# Designing a nanobody against a bacterial acylphosphatase

An arginine stands out from one helix of this bacterial acylphosphatase, offering a charged tip and a long stem for packing. Around it, two helices mix small nonpolar residues with acidic ones and a phenylalanine. All structures and changes in binding described here were predicted by a computational model, not observed.

Target: MADREAHVIVSGRVQGVWFRASTKEAADRVGARGWVRNLPDGRVEALIQGSEEQVRAVIDFMKVGPPGARVEDIQVVWKEPDQVYDSFSITYA

Starting nanobody: QVQLVESGGGLVQAGGSLRLSCAASGIILSKVINAWYRQDPGKQRALVARILPSGHINYDDSVKGRFTISRDNAKNTVHLQMNSLKPEDTAVYYCNALRLRLLRDYWGQGTQVTVSS

Backbone model:
């Protein structure tokens, strides 16, 4: 099992545009696990687990986002998982 | 223009086998997520098996050990080998190709699989 984990923060017009729902769909469709949430400062934050391919696929989706979004910046930090998620969920800060 | 064409469905006795095939044009299957879904009457399509560009595979628990998804990159086809079939496997099976970055799906027309007791 070669699980990888990425912590991702995106900035721009990323709230109120179905960004979290679309990210969850992308994660579910590739088989990735973790969560996505809105931050009080207007950014979106995600934690993505899976194979490197799975995690990168969700990150690649988040670089663009759904049609209503405008992603101006993306920060990605790779780290070792210390908790295992069994699904991908929308959560709250 | 993307087209997915399924074949191999039909009627089979319980315990039997079927091999579903999906031929693709207008899309390179090895560069996208390929999957088979099933649809029961009155329900939404449910994932049966998925294969990623890397070759990473996932199965629904109900078919694990009995079904095998594979991809032939040279022929641009994806297959579902269905062994030890049960009446509960009766459904319409759909081939799916997904460009994940755009969340854009392509679907075949579906092929009926019927497993008799």
């Amino acid at each position: 099992m070669a699980d990888r984990e990425a912590h991702v923060i995106v900035s721009g017009r990323v709230q109120g545009v179905w960004f979290r729902a679309s990210t969850k769909e992308a994660a579910d469709r590739v088989g990735a696990r973790g969560w996505v949430r809105n931050l009080p400062d207007g950014r979106v934050e995600a934690l993505i687990q899976g194979s490197e391919e799975q995690v990168r696929a969700v990150i690649d989706f988040m670089k663009v986002g759904p049609p209503g979004a405008r992603v101006e910046d993306i920060q990605v930090v790779w780290k070792e998982p210390d908790q295992v998620y069994d699904s991908f969920s929308i959560t709250y800060a | 223009q993307v087209q997915l064409v399924e074949s191999g469905g039909g009627l089979v006795q319980a315990g039997g086998s079927l091999r579903l095939s999906c031929a693709a044009s207008g899309i390179i299957l090895s560069k996208v997520i390929n999957a088979w879904y099933r649809q029961d009457p009155g329900k939404q399509r449910a994932l049966v098996a998925r294969i990623l560009p890397s070759g990473h595979i996932n199965y629904d628990d109900s078919v694990k050990g009995r079904f095998t998804i594979s991809r032939d990159n040279a022929k641009n086809t994806v297959h579902l080998q269905m062994n030890s079939l049960k009446p509960e496997d009766t459904a319409v099976y759909y081939c799916n190709a997904l460009r994940l970055r755009l969340l854009r799906d392509y679907w075949g027309q579906g092929t009926q699989v019927t497993v008799s007791s």

Numbering is sequential along each chain rather than by an antibody scheme. Initially, the binder's Tyr37, Asn96 and Asp105 met the target's Arg29, while CDR2 lay against the target's Val30, Glu53 and Gln54. Each trial was compared with the baseline, the best design up to that point. Below, changed residues are the binder's, and their contact partners are the target's.

## L103H

Leu103 in CDR3 packed against Ser22, Glu25, Ala26 and Phe61. With histidine, the design ranked far worse. No reliable pose emerged, suggesting that a rigid, polar ring fitted this patch poorly.

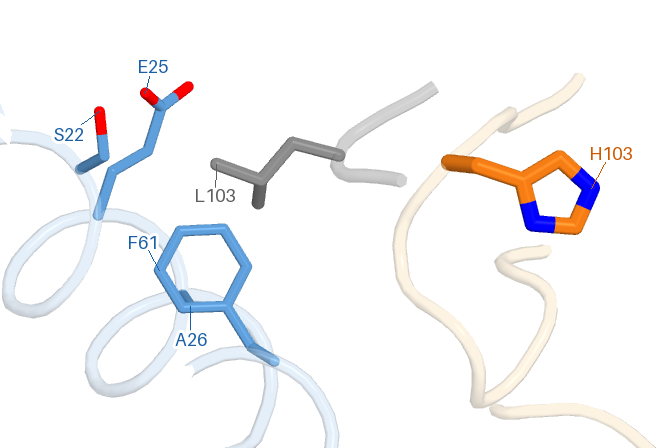
L103H beside target Ser22, Glu25, Ala26 and Phe61, with the old side chain gray, the new one orange and target residues blue. Dashes in these pictures mark polar contacts in a single prediction; the discussion ignores those that don't recur across predictions.

## H56Y

His56 in CDR2 only grazed Glu53 and Gln54. Tyrosine was predicted to stabilize the complex and was kept. It packed against both and against Ser51. That broader contact apparently outweighed the loss of hydrogen bonds from binder Tyr37 to Arg29 and from binder Ser54 to Glu53.

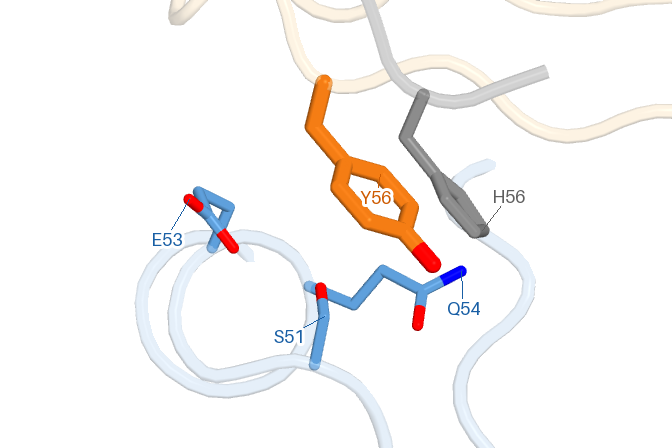
H56Y with target Ser51, Glu53 and Gln54.

## I33V/S54R

Ile33 in CDR1 rested on Val30, and Ser54 in CDR2 on Glu53. The modelled interface improved, and both changes were carried forward. Val33 made little contact, but the backbones of binder Arg54, Gly55 and Tyr56 now hydrogen-bonded to Glu53. A better-seated loop may explain the gain, though neither change was isolated.

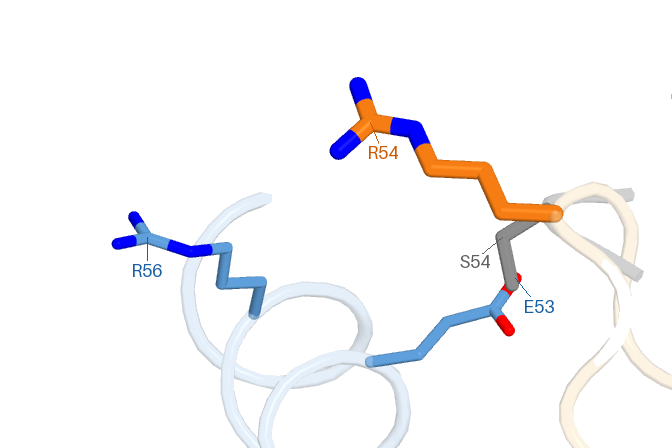
S54R with target Glu53 and Arg56.

## N58T/L98F/R101L

Asn58 in CDR2 brushed Gln54. In CDR3, Leu98 packed on Arg29, while Arg101 by now only skimmed Phe61 and Val64. The trio was predicted to boost binding and joined the baseline. Thr58 stayed peripheral, Phe98 lay against Arg29, Leu101 packed on Phe61, and binder Leu52 gained contact with Val30. Added nonpolar packing plausibly helped, but the credit belongs to the set.

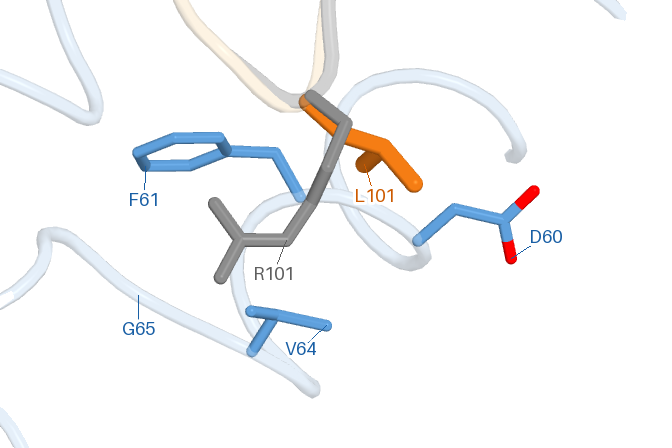
R101L with target Asp60, Phe61, Val64 and Gly65.

## V32H/Y56S/F98L

Val32 in CDR1 had no lasting contact, Tyr56 covered Ser51, Glu53 and Gln54, and Phe98 lay on Arg29. This combination was computed to be strongly unfavorable. His32 remained unengaged and Leu98 still met Arg29, while Ser56 hydrogen-bonded to Glu53 but lost Ser51 and Gln54. That reduced coverage is one possible cause.

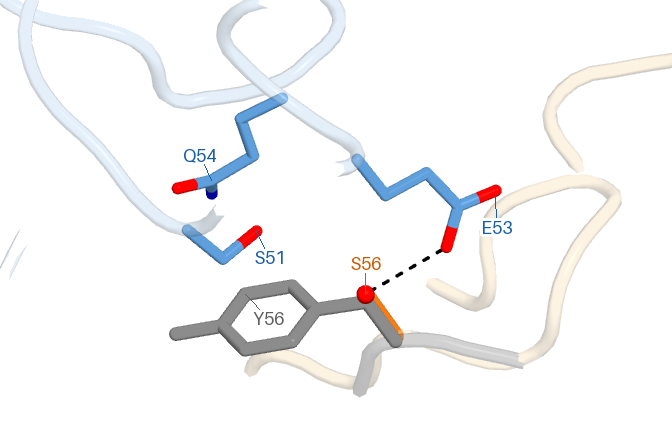
Y56S with target Ser51, Glu53 and Gln54.

## I28L/R54L

Ile28 in CDR1 made no consistent contact, and Arg54 met Glu53 through packing and a backbone hydrogen bond. The ranking hardly moved, so the baseline stood. Leu28 stayed off the target and Leu54 kept both interactions, suggesting that positive charge at 54 was dispensable.

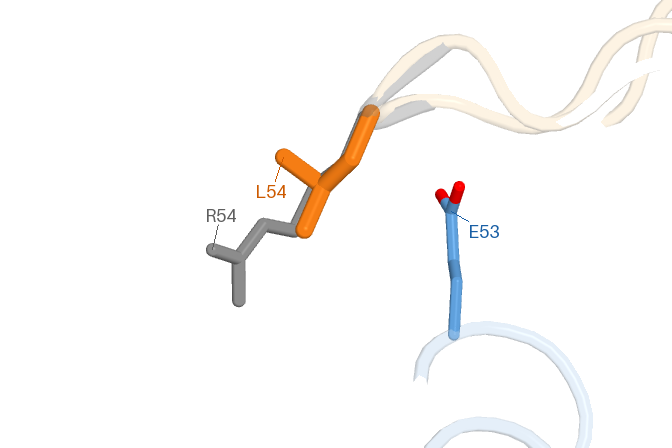
R54L with target Glu53.

## R50L/F98L/L101I

Arg50 in CDR2 packed on Arg29 and Val30 and hydrogen-bonded to their backbone. Phe98 touched Arg29, and Leu101 touched Phe61. Predicted binding was essentially unchanged, and the set was not adopted. Leu50 kept only the Val30 packing, Leu98 stayed on Arg29, and Ile101 spread across Asp60, Phe61 and Val64. Extra packing may have offset the missing hydrogen bonds.

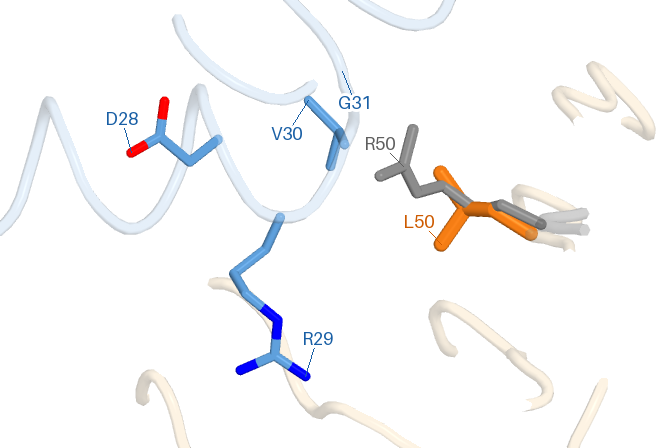
R50L with target Asp28, Arg29, Val30 and Gly31.

## Y56T

Tyr56 lay across Ser51, Glu53 and Gln54. Threonine ranked about level and did not displace it. The smaller residue hydrogen-bonded to Ser51 and Glu53 and packed on Gln54, so well-placed polar contacts could apparently substitute for the ring.

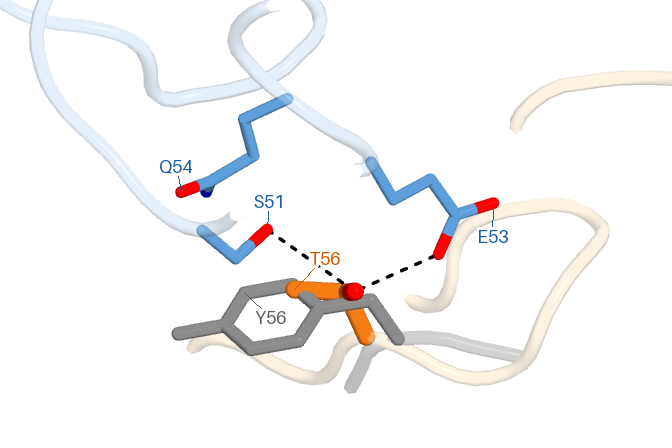
Y56T with target Ser51, Glu53 and Gln54.

## F98I/L100M/D105G

In CDR3, Phe98 packed on Arg29, Leu100 sat among Ala26, Val30 and Ala57, and Asp105 formed a salt bridge with Arg29 despite lying near Glu25. The changes were predicted to destabilize the complex severely, and no dependable pose was found. Removing the salt bridge while reshaping two packing residues may have been too much at once.

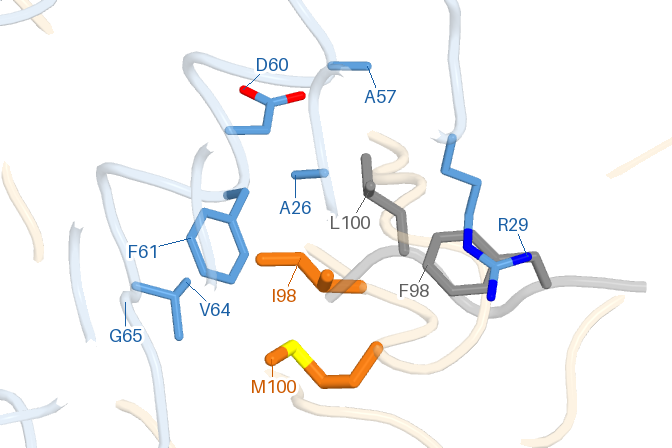
L100M and F98I with target Ala26, Arg29, Ala57, Asp60, Phe61, Val64 and Gly65.

## L52I/Y56D

In CDR2, Leu52 touched Val30, Glu53 and Gln54, and Tyr56 touched Ser51, Glu53 and Gln54. The modelled interface deteriorated. Ile52 kept the same partners, and Asp56 hydrogen-bonded to Ser51 and Gln54 but brought negative charge close to Glu53. Binder Arg54 gained a salt bridge to Asp60, yet the loop lost its backbone bonds to Glu53, possibly through repulsion.

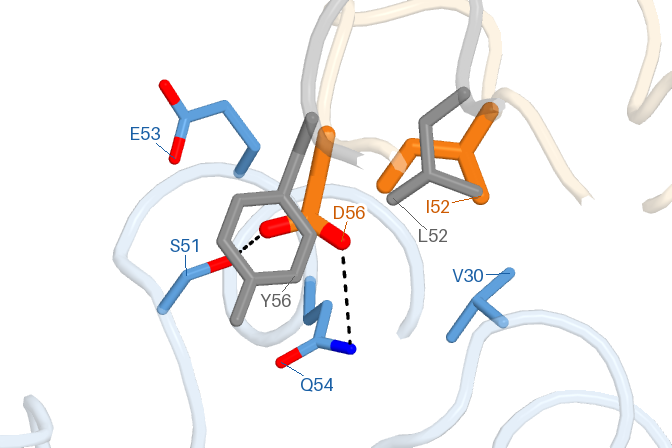
Y56D and L52I with target Val30, Ser51, Glu53 and Gln54.

## L103P

Leu103 spanned Ser22, Glu25, Ala26 and Phe61. Proline was predicted to diminish binding sharply. It only grazed Glu25, probably because it was too short to fill the patch and constrained the loop's backbone.

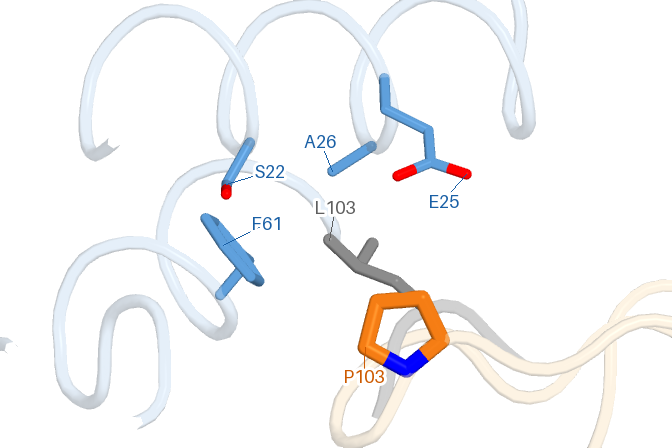
L103P with target Ser22, Glu25, Ala26 and Phe61.

## L100F/L101V

Leu100 nestled among Ala26, Val30 and Ala57, with Leu101 on Phe61. This pair ranked much worse. Phe100 lost Ala26, Val101 traded Phe61 for Asp60 and Val64, and binder Leu52 came off Val30. Either the bulkier ring or the shorter valine could have upset the nonpolar fit.

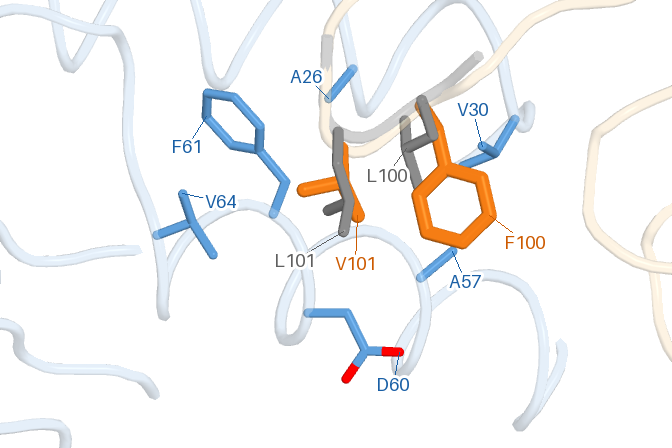
L100F and L101V with target Ala26, Val30, Ala57, Asp60, Phe61 and Val64.

## Y56F/L103A

Tyr56 covered Ser51, Glu53 and Gln54, while Leu103 covered Ser22, Glu25, Ala26 and Phe61. The result was computed to be unfavorable. Phe56 preserved the tyrosine's contacts, whereas Ala103 held none, making the shortening at 103 the likelier cause.

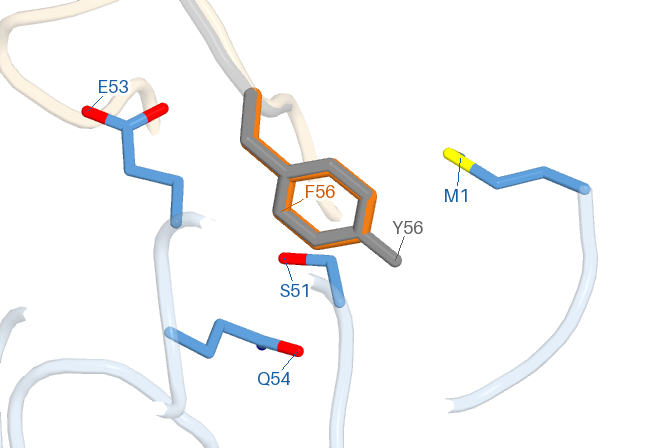
Y56F with target Met1, Ser51, Glu53 and Gln54.

## Y56N/T58I/L101Y

Tyr56 packed on Ser51, Glu53 and Gln54, Thr58 brushed Gln54, and Leu101 met Phe61. The modelled interface deteriorated markedly. Asn56 hydrogen-bonded to Ser51, Ile58 remained marginal, and Tyr101 touched Asp60 and Phe61. Binder Arg50 lost its bond to Val30 and came near the like-charged Arg29, but these shifts do not clearly explain so large a drop.

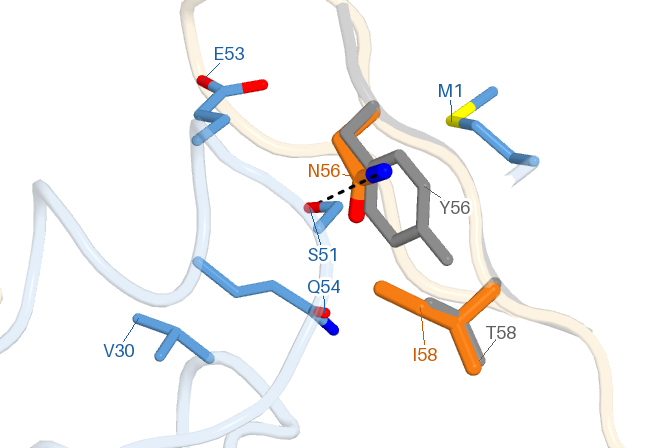
Y56N and T58I with target Met1, Val30, Ser51, Glu53 and Gln54.

## L103Q

Leu103 rested on Ser22, Glu25, Ala26 and Phe61. Glutamine was computed to be roughly neutral, and leucine stayed. Gln103 kept all but the Ala26 contact and hydrogen-bonded to the Ser22 backbone. Reach and flexibility therefore seemed to matter more here than strict hydrophobicity.

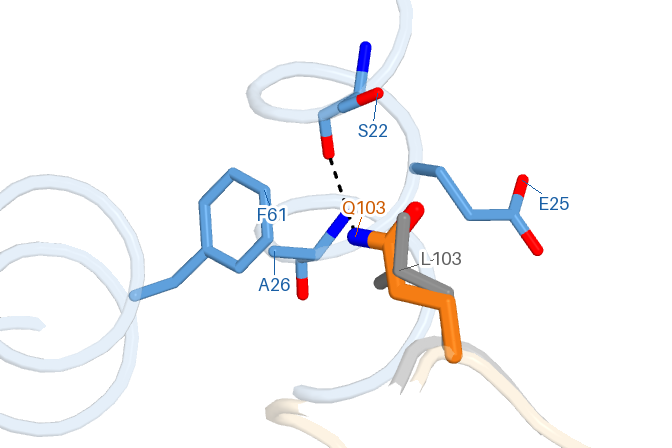
L103Q with target Ser22, Glu25, Ala26 and Phe61.

## R50E/P53G

Arg50 engaged the backbone of Arg29 and Val30, and Pro53 in CDR2 lightly touched Glu53. Together the changes were predicted to diminish binding greatly. Glu50 and Gly53 hardly reached the target, and binder Gly55 lost its bond to Glu53. Glutamate suits the exposed carbonyls at a helix end poorly, and glycine may have loosened the loop.

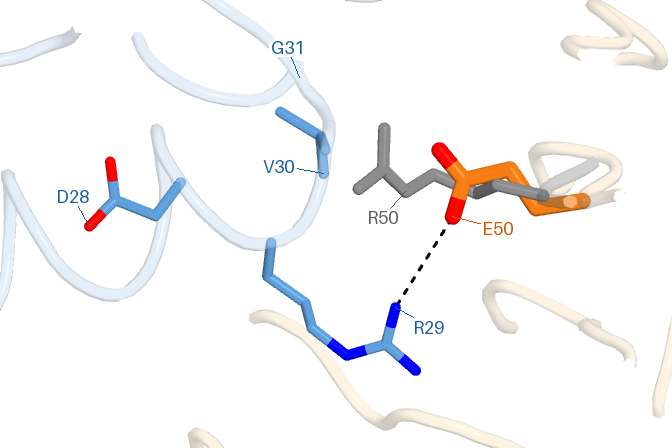
R50E with target Asp28, Arg29, Val30 and Gly31.

## R50G/N96G

Arg50 lay against Arg29 and Val30, and Asn96 in CDR3 hydrogen-bonded to Arg29. The double glycine ranked far below the baseline and gave no trustworthy pose. Removing both side chains probably left the Arg29 region without enough support.

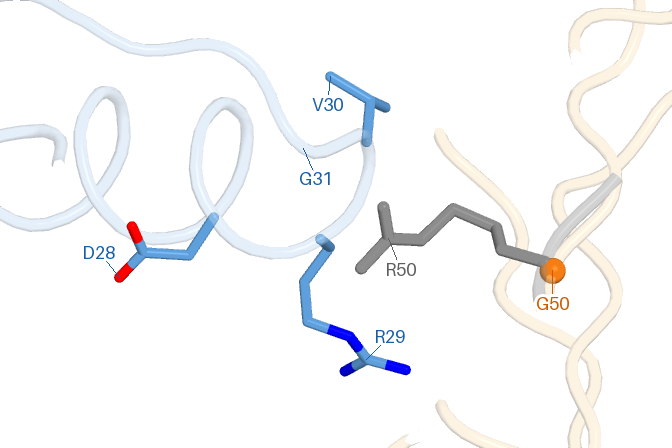
R50G laid onto the earlier design's pose, with target Asp28, Arg29, Val30 and Gly31.

## P53Y/L100Q

Pro53 skimmed Glu53, and Leu100 packed among Ala26, Val30 and Ala57. A large destabilization was predicted, and the pose became uncertain. A polar amide may have suited that nonpolar patch badly, although replacing proline could also have distorted CDR2.

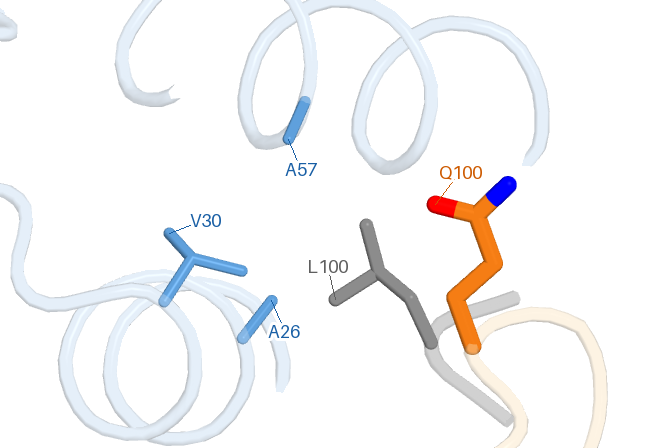
L100Q laid onto the earlier design's pose, with target Ala26, Val30 and Ala57.

## R54M

Arg54 packed on Glu53 and bonded to it through the binder's backbone. Methionine left the modelled interface about as good, and arginine was retained. Both interactions survived, again suggesting that they did not depend on charge.

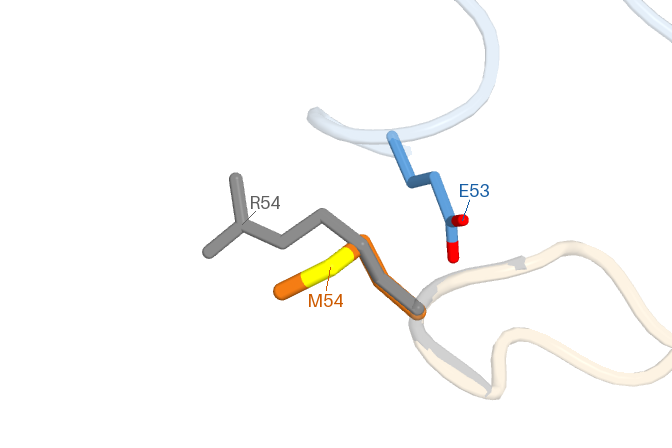
R54M with target Glu53.

## The best design

The best design carried I33V/S54R/H56Y/N58T/L98F/R101L. It ranked far better than the start, and its interface was predicted with confidence.

Final nanobody: QVQLVESGGGLVQAGGSLRLSCAASGIILSKVVNAWYRQDPGKQRALVARILPRGYITYDDSVKGRFTISRDNAKNTVHLQMNSLKPEDTAVYYCNAFRLLLLRDYWGQGTQVTVSS

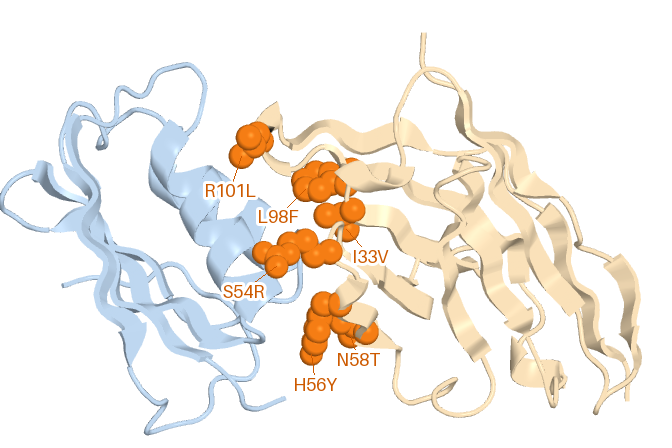
The final complex, with the target pale blue, the binder pale orange and side chains that differ from the start as orange spheres.

## What the target wants

The predictions favored surrounding target Arg29 with a salt bridge from binder Asp105, a hydrogen bond from Asn96, and packing from phenylalanine or leucine at 98. Binder Arg50 bound the adjacent backbone, and leucine was tolerated there alongside other changes.

On the nonpolar surface, they favored leucine at binder 100 against target Ala26, Val30 and Ala57, and leucine or perhaps isoleucine at 101 against Phe61. Position 103 did best with leucine or glutamine, both long enough to span target Ser22 to Phe61.

Around target Glu53, the preferred arrangement used backbone hydrogen bonds from binder 54 to 56, with Leu52 packing alongside. Arginine, leucine and methionine all served at 54, and tyrosine or threonine at 56.

The predictions argued most directly against histidine or proline at 103. Other warnings came only from combined changes: alanine at 103, acids at 50 or 56, replacing Leu100 or Pro53, and stripping away the side chains that held target Arg29.